# Nanobody mutations at the surface of a TetR/AcrR family regulator

The target is a transcriptional regulator of the TetR/AcrR family, from Actinomycetes.

Target sequence: MTSPAFQRARSAEAKQAREAAILDAARTLGRSRGVRDVTLTDIAAAVGMHKSALLRYFETREQIFLKLTAEGWQEWSAHLRAELETRSHTTAQEVAALIAAGLAARPLFCDLLAQAPMNLERNVSAETVRSFKLVTLDEIALIGTELRRLLGLSETQTVDLIATATSLAGALWQMATPGPRLRELYRSDPRLAHAVVELEPRLRRVLTAYLTGLEAGSPTAAEVSPAAPEPTTTGAAGSGQGAASPA

The site is a patch of helices and loops, and the binder is a nanobody (VHH) of 122 residues.

Starting nanobody sequence: EVKLVESGGGLVQPGGSLRLSCAASGFTSGINLMAWYRQTPGKQRDLVADIDGDDDLNYGDSVKGRFTISRDNTKNTVYLQMNSLKPEDTAVYYCTAGYISPDGSGRLLDSWGQGTQVTVSS

Numbering runs sequentially along each chain and follows no antibody scheme. On the target, helices supply T41, K51, S52, L55, R56, R61 and E62, while loops supply T39, H50, F58, E59, T60 and N123. It is a largely polar surface carrying charges of both signs. The starting nanobody meets it with all three CDRs and with framework residues Y37 and L47, both of which contact target H50.

All structures and binding effects here are computed rather than measured, and they may be mistaken. Each mutant is made from and compared with the template, meaning the best design so far, which at first is the starting nanobody.

## 1. I100R

The predicted effect of I100R, in CDR3, is about neutral for binding. Binder I100 rests against target E59, T60, N123 and S125. Arginine keeps only the E59 contact and adds a hydrogen bond to the backbone of target L55. Further along the loop, binder L108 moves from target S52 to R56, and binder D110 gains a salt bridge with that same arginine. The gains and losses appear to cancel, and the template keeps I100.

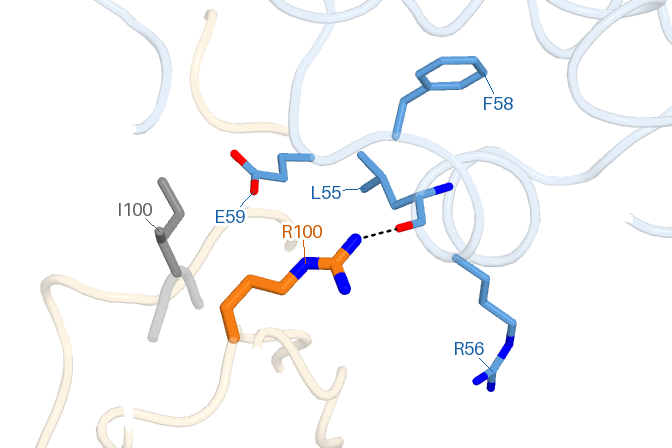
I100R near target L55, R56, F58 and E59, with the old binder laid onto the new pose, the old side chain in gray, the new one in orange and target residues in blue. The close-ups each come from a single predicted structure, whose polar contacts are dashed; the text counts only contacts that most of the models share.

## 2. D56E

For complex formation, the computed consequence of D56E is a large loss. In CDR2, binder D56 hydrogen bonds to target T39 and T41, including the T41 backbone, and holds target K51 through both a salt bridge and a hydrogen bond from its own backbone. With glutamate, the nanobody has no reliable placement on the target. The charge is unchanged, so the likely problem is geometry: one extra methylene would carry the carboxylate out of a closely fitted network. D56 stays.

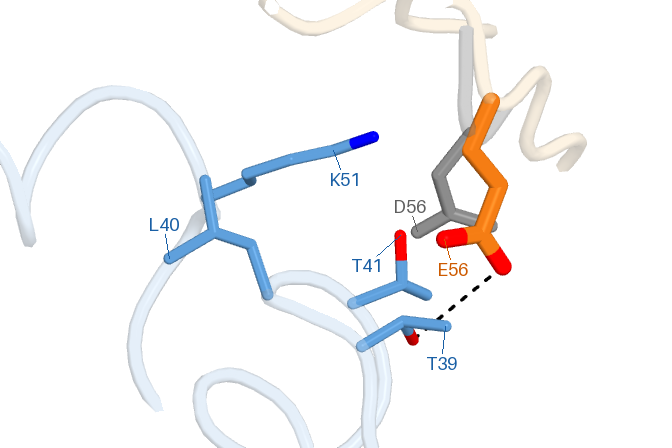
D56E with target T39, L40, T41 and K51.

## 3. D52R

The modelled outcome of D52R is much poorer engagement of the target. Binder D52 is one of three CDR2 aspartates, with D50 and D56, that form salt bridges to target K51. The mutant gives no trustworthy complex to inspect, but arginine would remove one of those bridges and put a long, positive side chain beside the lysine. Both charge and bulk could contribute, and the mutation is dropped.

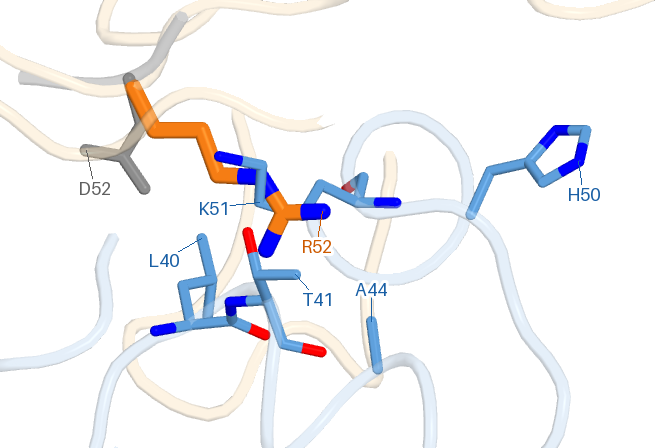
D52R laid onto the earlier design's pose, with target L40, T41, A44, H50 and K51.

## 4. G106A

G106A is predicted to be strongly unfavorable for binding. Binder G106, in CDR3, only grazes target L55 and E59, yet the alanine mutant cannot be placed with confidence. Such light contacts do not explain the result. The loop may need a backbone conformation that favors glycine, or there may be no room for a methyl group. The template retains G106.

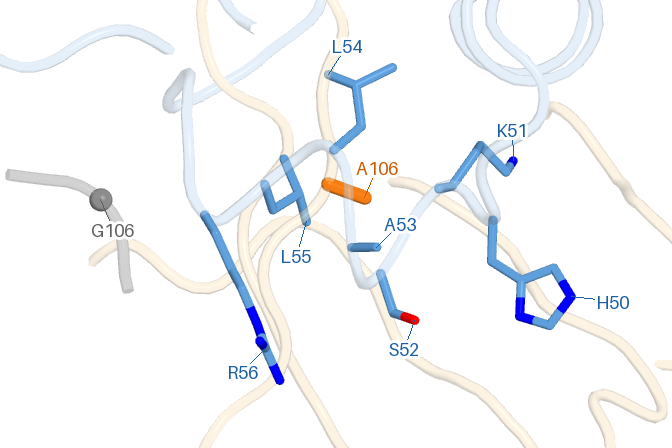
G106A laid onto the earlier design's pose, beside target residues H50 through R56.

## 5. D52F

The expected consequence of D52F for complex formation is a severe loss. Phenylalanine cannot replace the salt bridge from binder D52 to target K51, and no convincing arrangement of the two proteins emerges. Since this side chain is neutral, charge repulsion is evidently not required for a loss here. What it shares with arginine is greater bulk and the absence of a carboxylate, and either could be responsible. The template is unchanged.

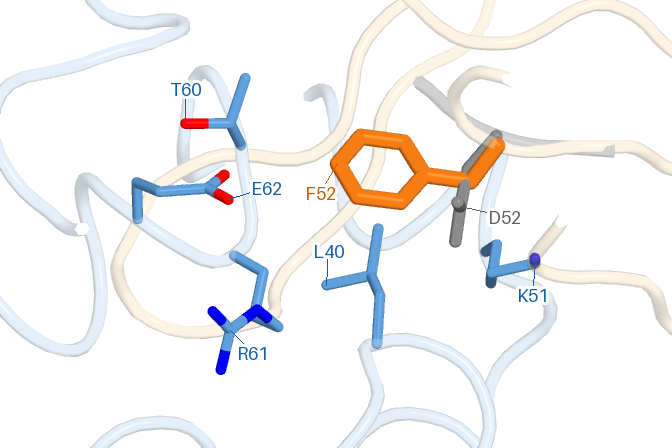
D52F laid onto the earlier design's pose, with target L40, K51, T60, R61 and E62.

## 6. L33R

With L33R, the predicted outcome is far weaker engagement of the target. Binder L33, in CDR1, lies against the helical residues K51, S52 and L55 of the target. The arginine mutant has no dependable pose. A compact nonpolar side chain probably suits target L55 and the aliphatic stem of K51, whereas arginine would bring a positive charge close to that lysine. L33 is kept.

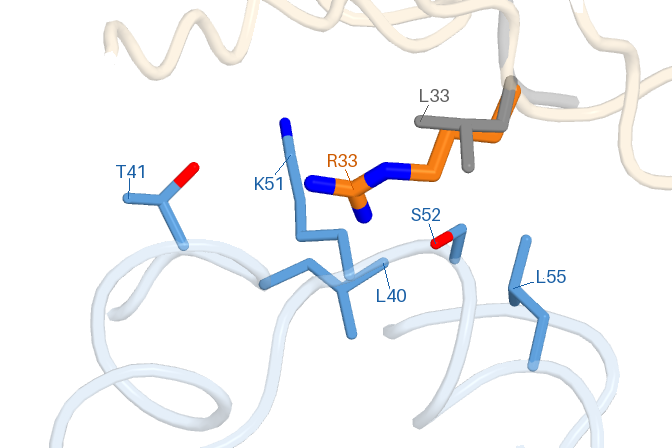
L33R laid onto the earlier design's pose, with target L40, T41, K51, S52 and L55.

## 7. L108T

The computed effect of L108T on binding is highly unfavorable. In the template, this CDR3 leucine leans on target S52; with threonine, the position of the whole nanobody becomes uncertain. Threonine is shorter, more polar and branched at the beta carbon, so it may fail to fill the same space or may alter the loop. One lost contact is only a partial explanation for so large a drop. The leucine remains.

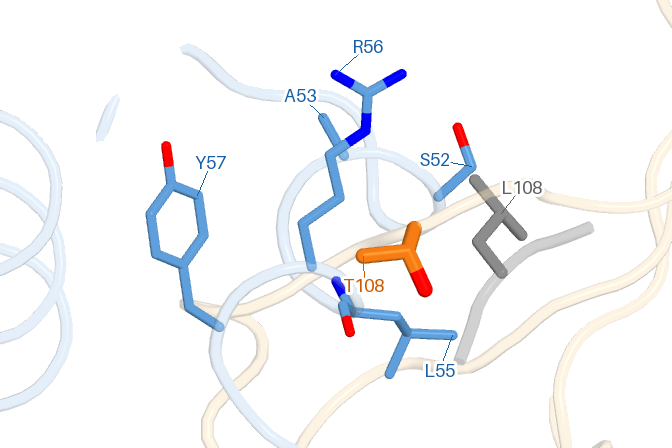
L108T laid onto the earlier design's pose, with target S52, A53, L55, R56 and Y57.

## 8. N32I

For N32I, the modelled consequence is a major loss in complex formation. Binder N32, in CDR1, hydrogen bonds to the backbone of target E59 and sits against T60, both in a loop. An isoleucine side chain cannot make that bond, and the mutant yields no well-defined complex. The likely lesson is that this stretch of target backbone needs a polar partner, which added hydrophobic surface cannot replace. The template keeps N32.

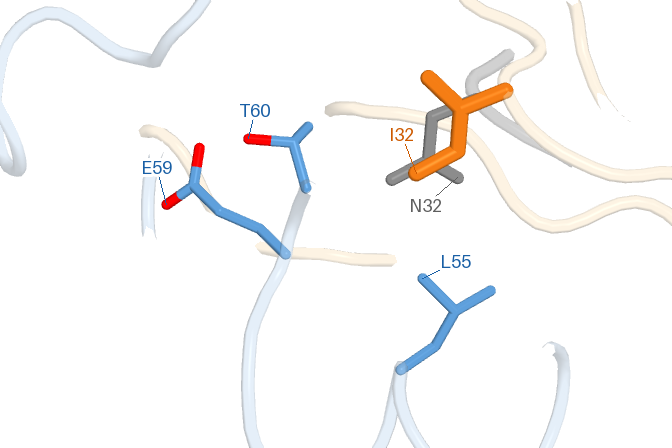
N32I with target L55, E59 and T60.

## 9. L108N

The expected outcome of L108N for engagement of the target is a steep decline. Binder L108 again gives up its packing against target S52, and no credible pose shows what asparagine does in its place. Asparagine is close to leucine in shape and has no beta branch, so branching alone cannot account for both results at this position. Loss of nonpolar bulk fits threonine and asparagine alike. The mutation is not carried forward.

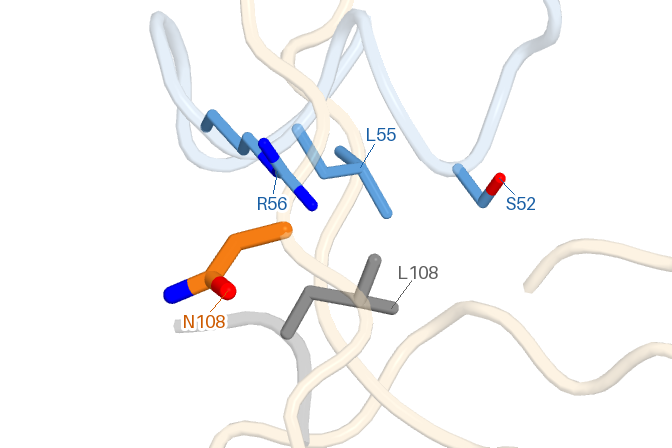
L108N laid onto the earlier design's pose, with target S52, L55 and R56.

## 10. G53Y

The predicted effect of G53Y is favorable for binding. Binder G53, in CDR2, makes no consistent contact with the target. Tyrosine reaches across to lie against target T60, E62 and N123, and it hydrogen bonds to E62 and to the backbone of R61. The gain plausibly comes from a ring that supplies packing surface and a hydroxyl that suits polar surroundings, with no existing side chain sacrificed. The G53Y mutant becomes the template.

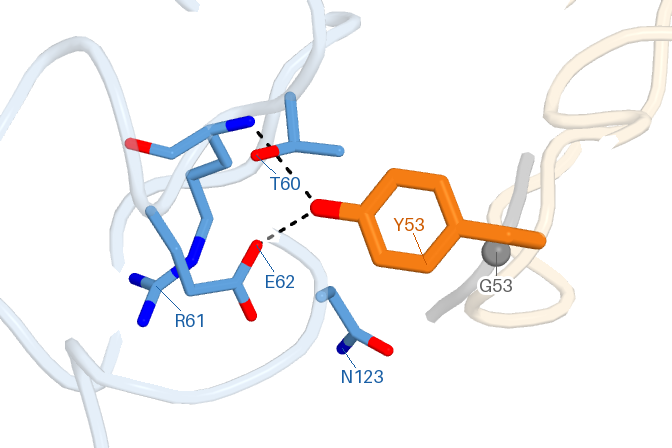
G53Y with target T60, R61, E62 and N123.

## 11. I100R

On the template carrying Y53, the computed consequence of I100R for complex formation is a gain. Here binder I100 touches only target E59, while T60 and N123 are in contact with binder Y53. Arginine preserves the E59 packing and adds hydrogen bonds to the backbones of target L55 and F58, a natural role for a guanidinium group with several donors.

The same mutation is about neutral in the starting nanobody, where it costs the contacts with target T60, N123 and S125. With Y53 present, the isoleucine seems to have less to give up, so the new hydrogen bonds come as a net addition. The template is now G53Y+I100R.

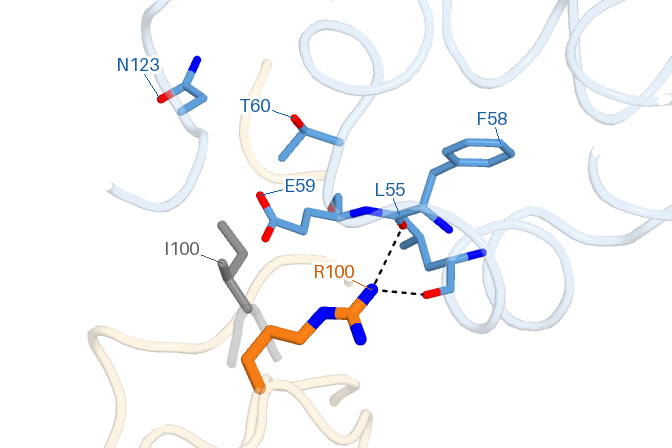
I100R with target L55, F58, E59, T60 and N123.

## 12. D56L

The modelled outcome of D56L is a large loss of target engagement. In this template, binder D56 still ties together target T39, T41 and K51. Leucine branches much as aspartate does, but its side chain offers neither hydrogen bonds nor charge, and the mutant has no reliable docking position. Taken with D56E, this suggests that the site needs both the carboxylate and its short reach. D56 is retained.

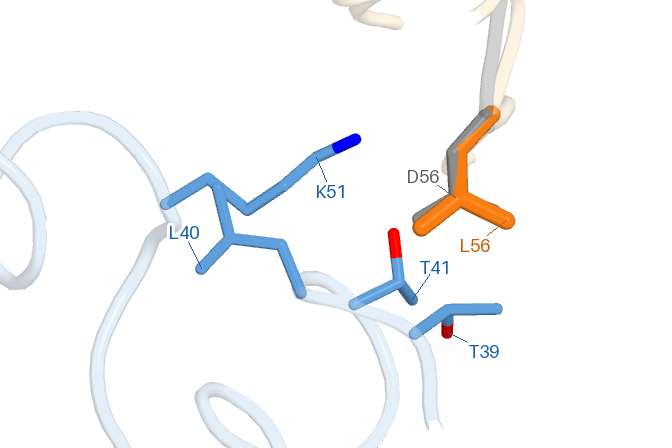
D56L laid onto the earlier design's pose, with target T39, L40, T41 and K51.

## 13. D52E

D52E is expected to be very unfavorable for binding. Glutamate could in principle preserve the salt bridge from binder D52 to target K51, yet the complex is no longer predicted with confidence. Arginine, phenylalanine and glutamate differ in charge, but all are larger than aspartate. The simplest inference is that the acidic cluster around the lysine has little room for a longer side chain. The template stands.

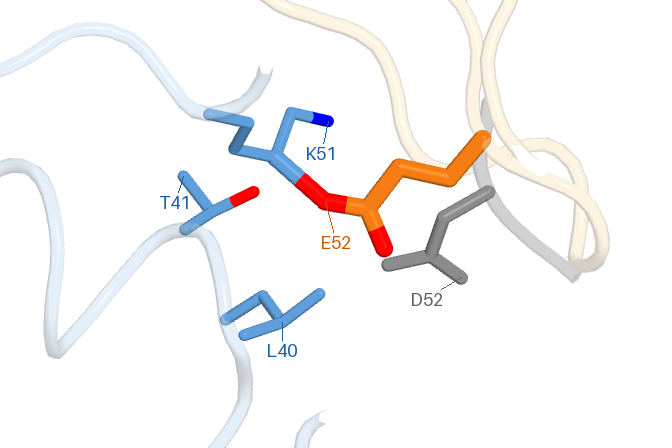
D52E with target L40, T41 and K51.

## 14. L33H

The predicted consequence of L33H for complex formation is a heavy loss. Histidine keeps the contacts of binder L33 with target S52 and L55 but loses the one with K51, against which binder D52 now packs. That modest rearrangement does not fully explain the size of the drop. As with arginine, a more polar side chain of different shape seems a poor substitute for leucine against this helix. L33 stays in the template.

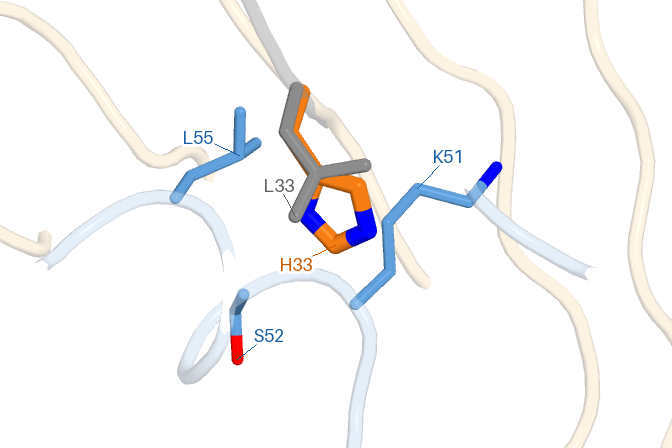
L33H with target K51, S52 and L55.

## The final design and what the target wants

The best design of the series is G53Y+I100R. It ranks far above the starting nanobody in predicted binding, although confidence in its modelled interface is only moderate.

Final nanobody sequence: EVKLVESGGGLVQPGGSLRLSCAASGFTSGINLMAWYRQTPGKQRDLVADIDYDDDLNYGDSVKGRFTISRDNTKNTVYLQMNSLKPEDTAVYYCTAGYRSPDGSGRLLDSWGQGTQVTVSS

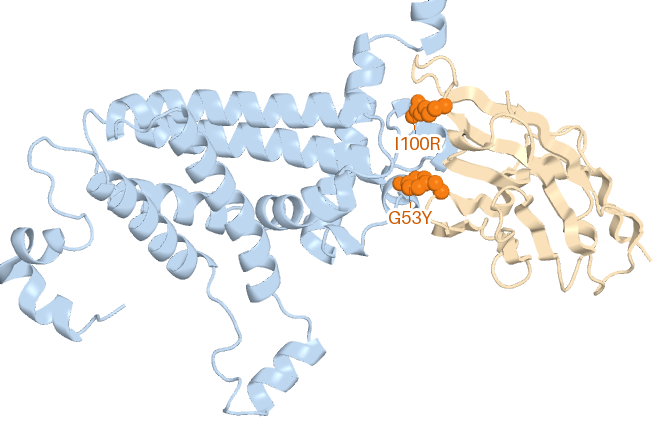
The whole final complex, with the target in pale blue, the binder in pale orange and the side chains changed by G53Y+I100R as orange spheres.

The predictions favor a binder organized around target K51. Binder D50, D52 and D56 pair with its charge, D56 also bonds to target T39 and T41, and binder L33 provides nonpolar packing along the helix that carries the lysine. D50 is never varied, so its role rests on contacts alone, as do those of framework Y37 and L47. In CDR3, the models prefer glycine at 106 and leucine at 108, which in the final complex lies against target L55 and R56.

Along the target stretch from L55 to E62, the favored side chains are those that can hydrogen bond to backbone: binder N32 to target E59, binder Y53 to target R61, and binder R100 to target L55 and F58. The tyrosine also adds packing, and the arginine shows its advantage only once that tyrosine is present.

The predictions argue against larger side chains at binder positions 52 and 56, even glutamate, and against polar replacements for L33 or L108, a hydrophobic replacement for N32, or even a methyl group at 106. They favor leaving the fit around target K51 intact and adding contacts on the neighboring surface.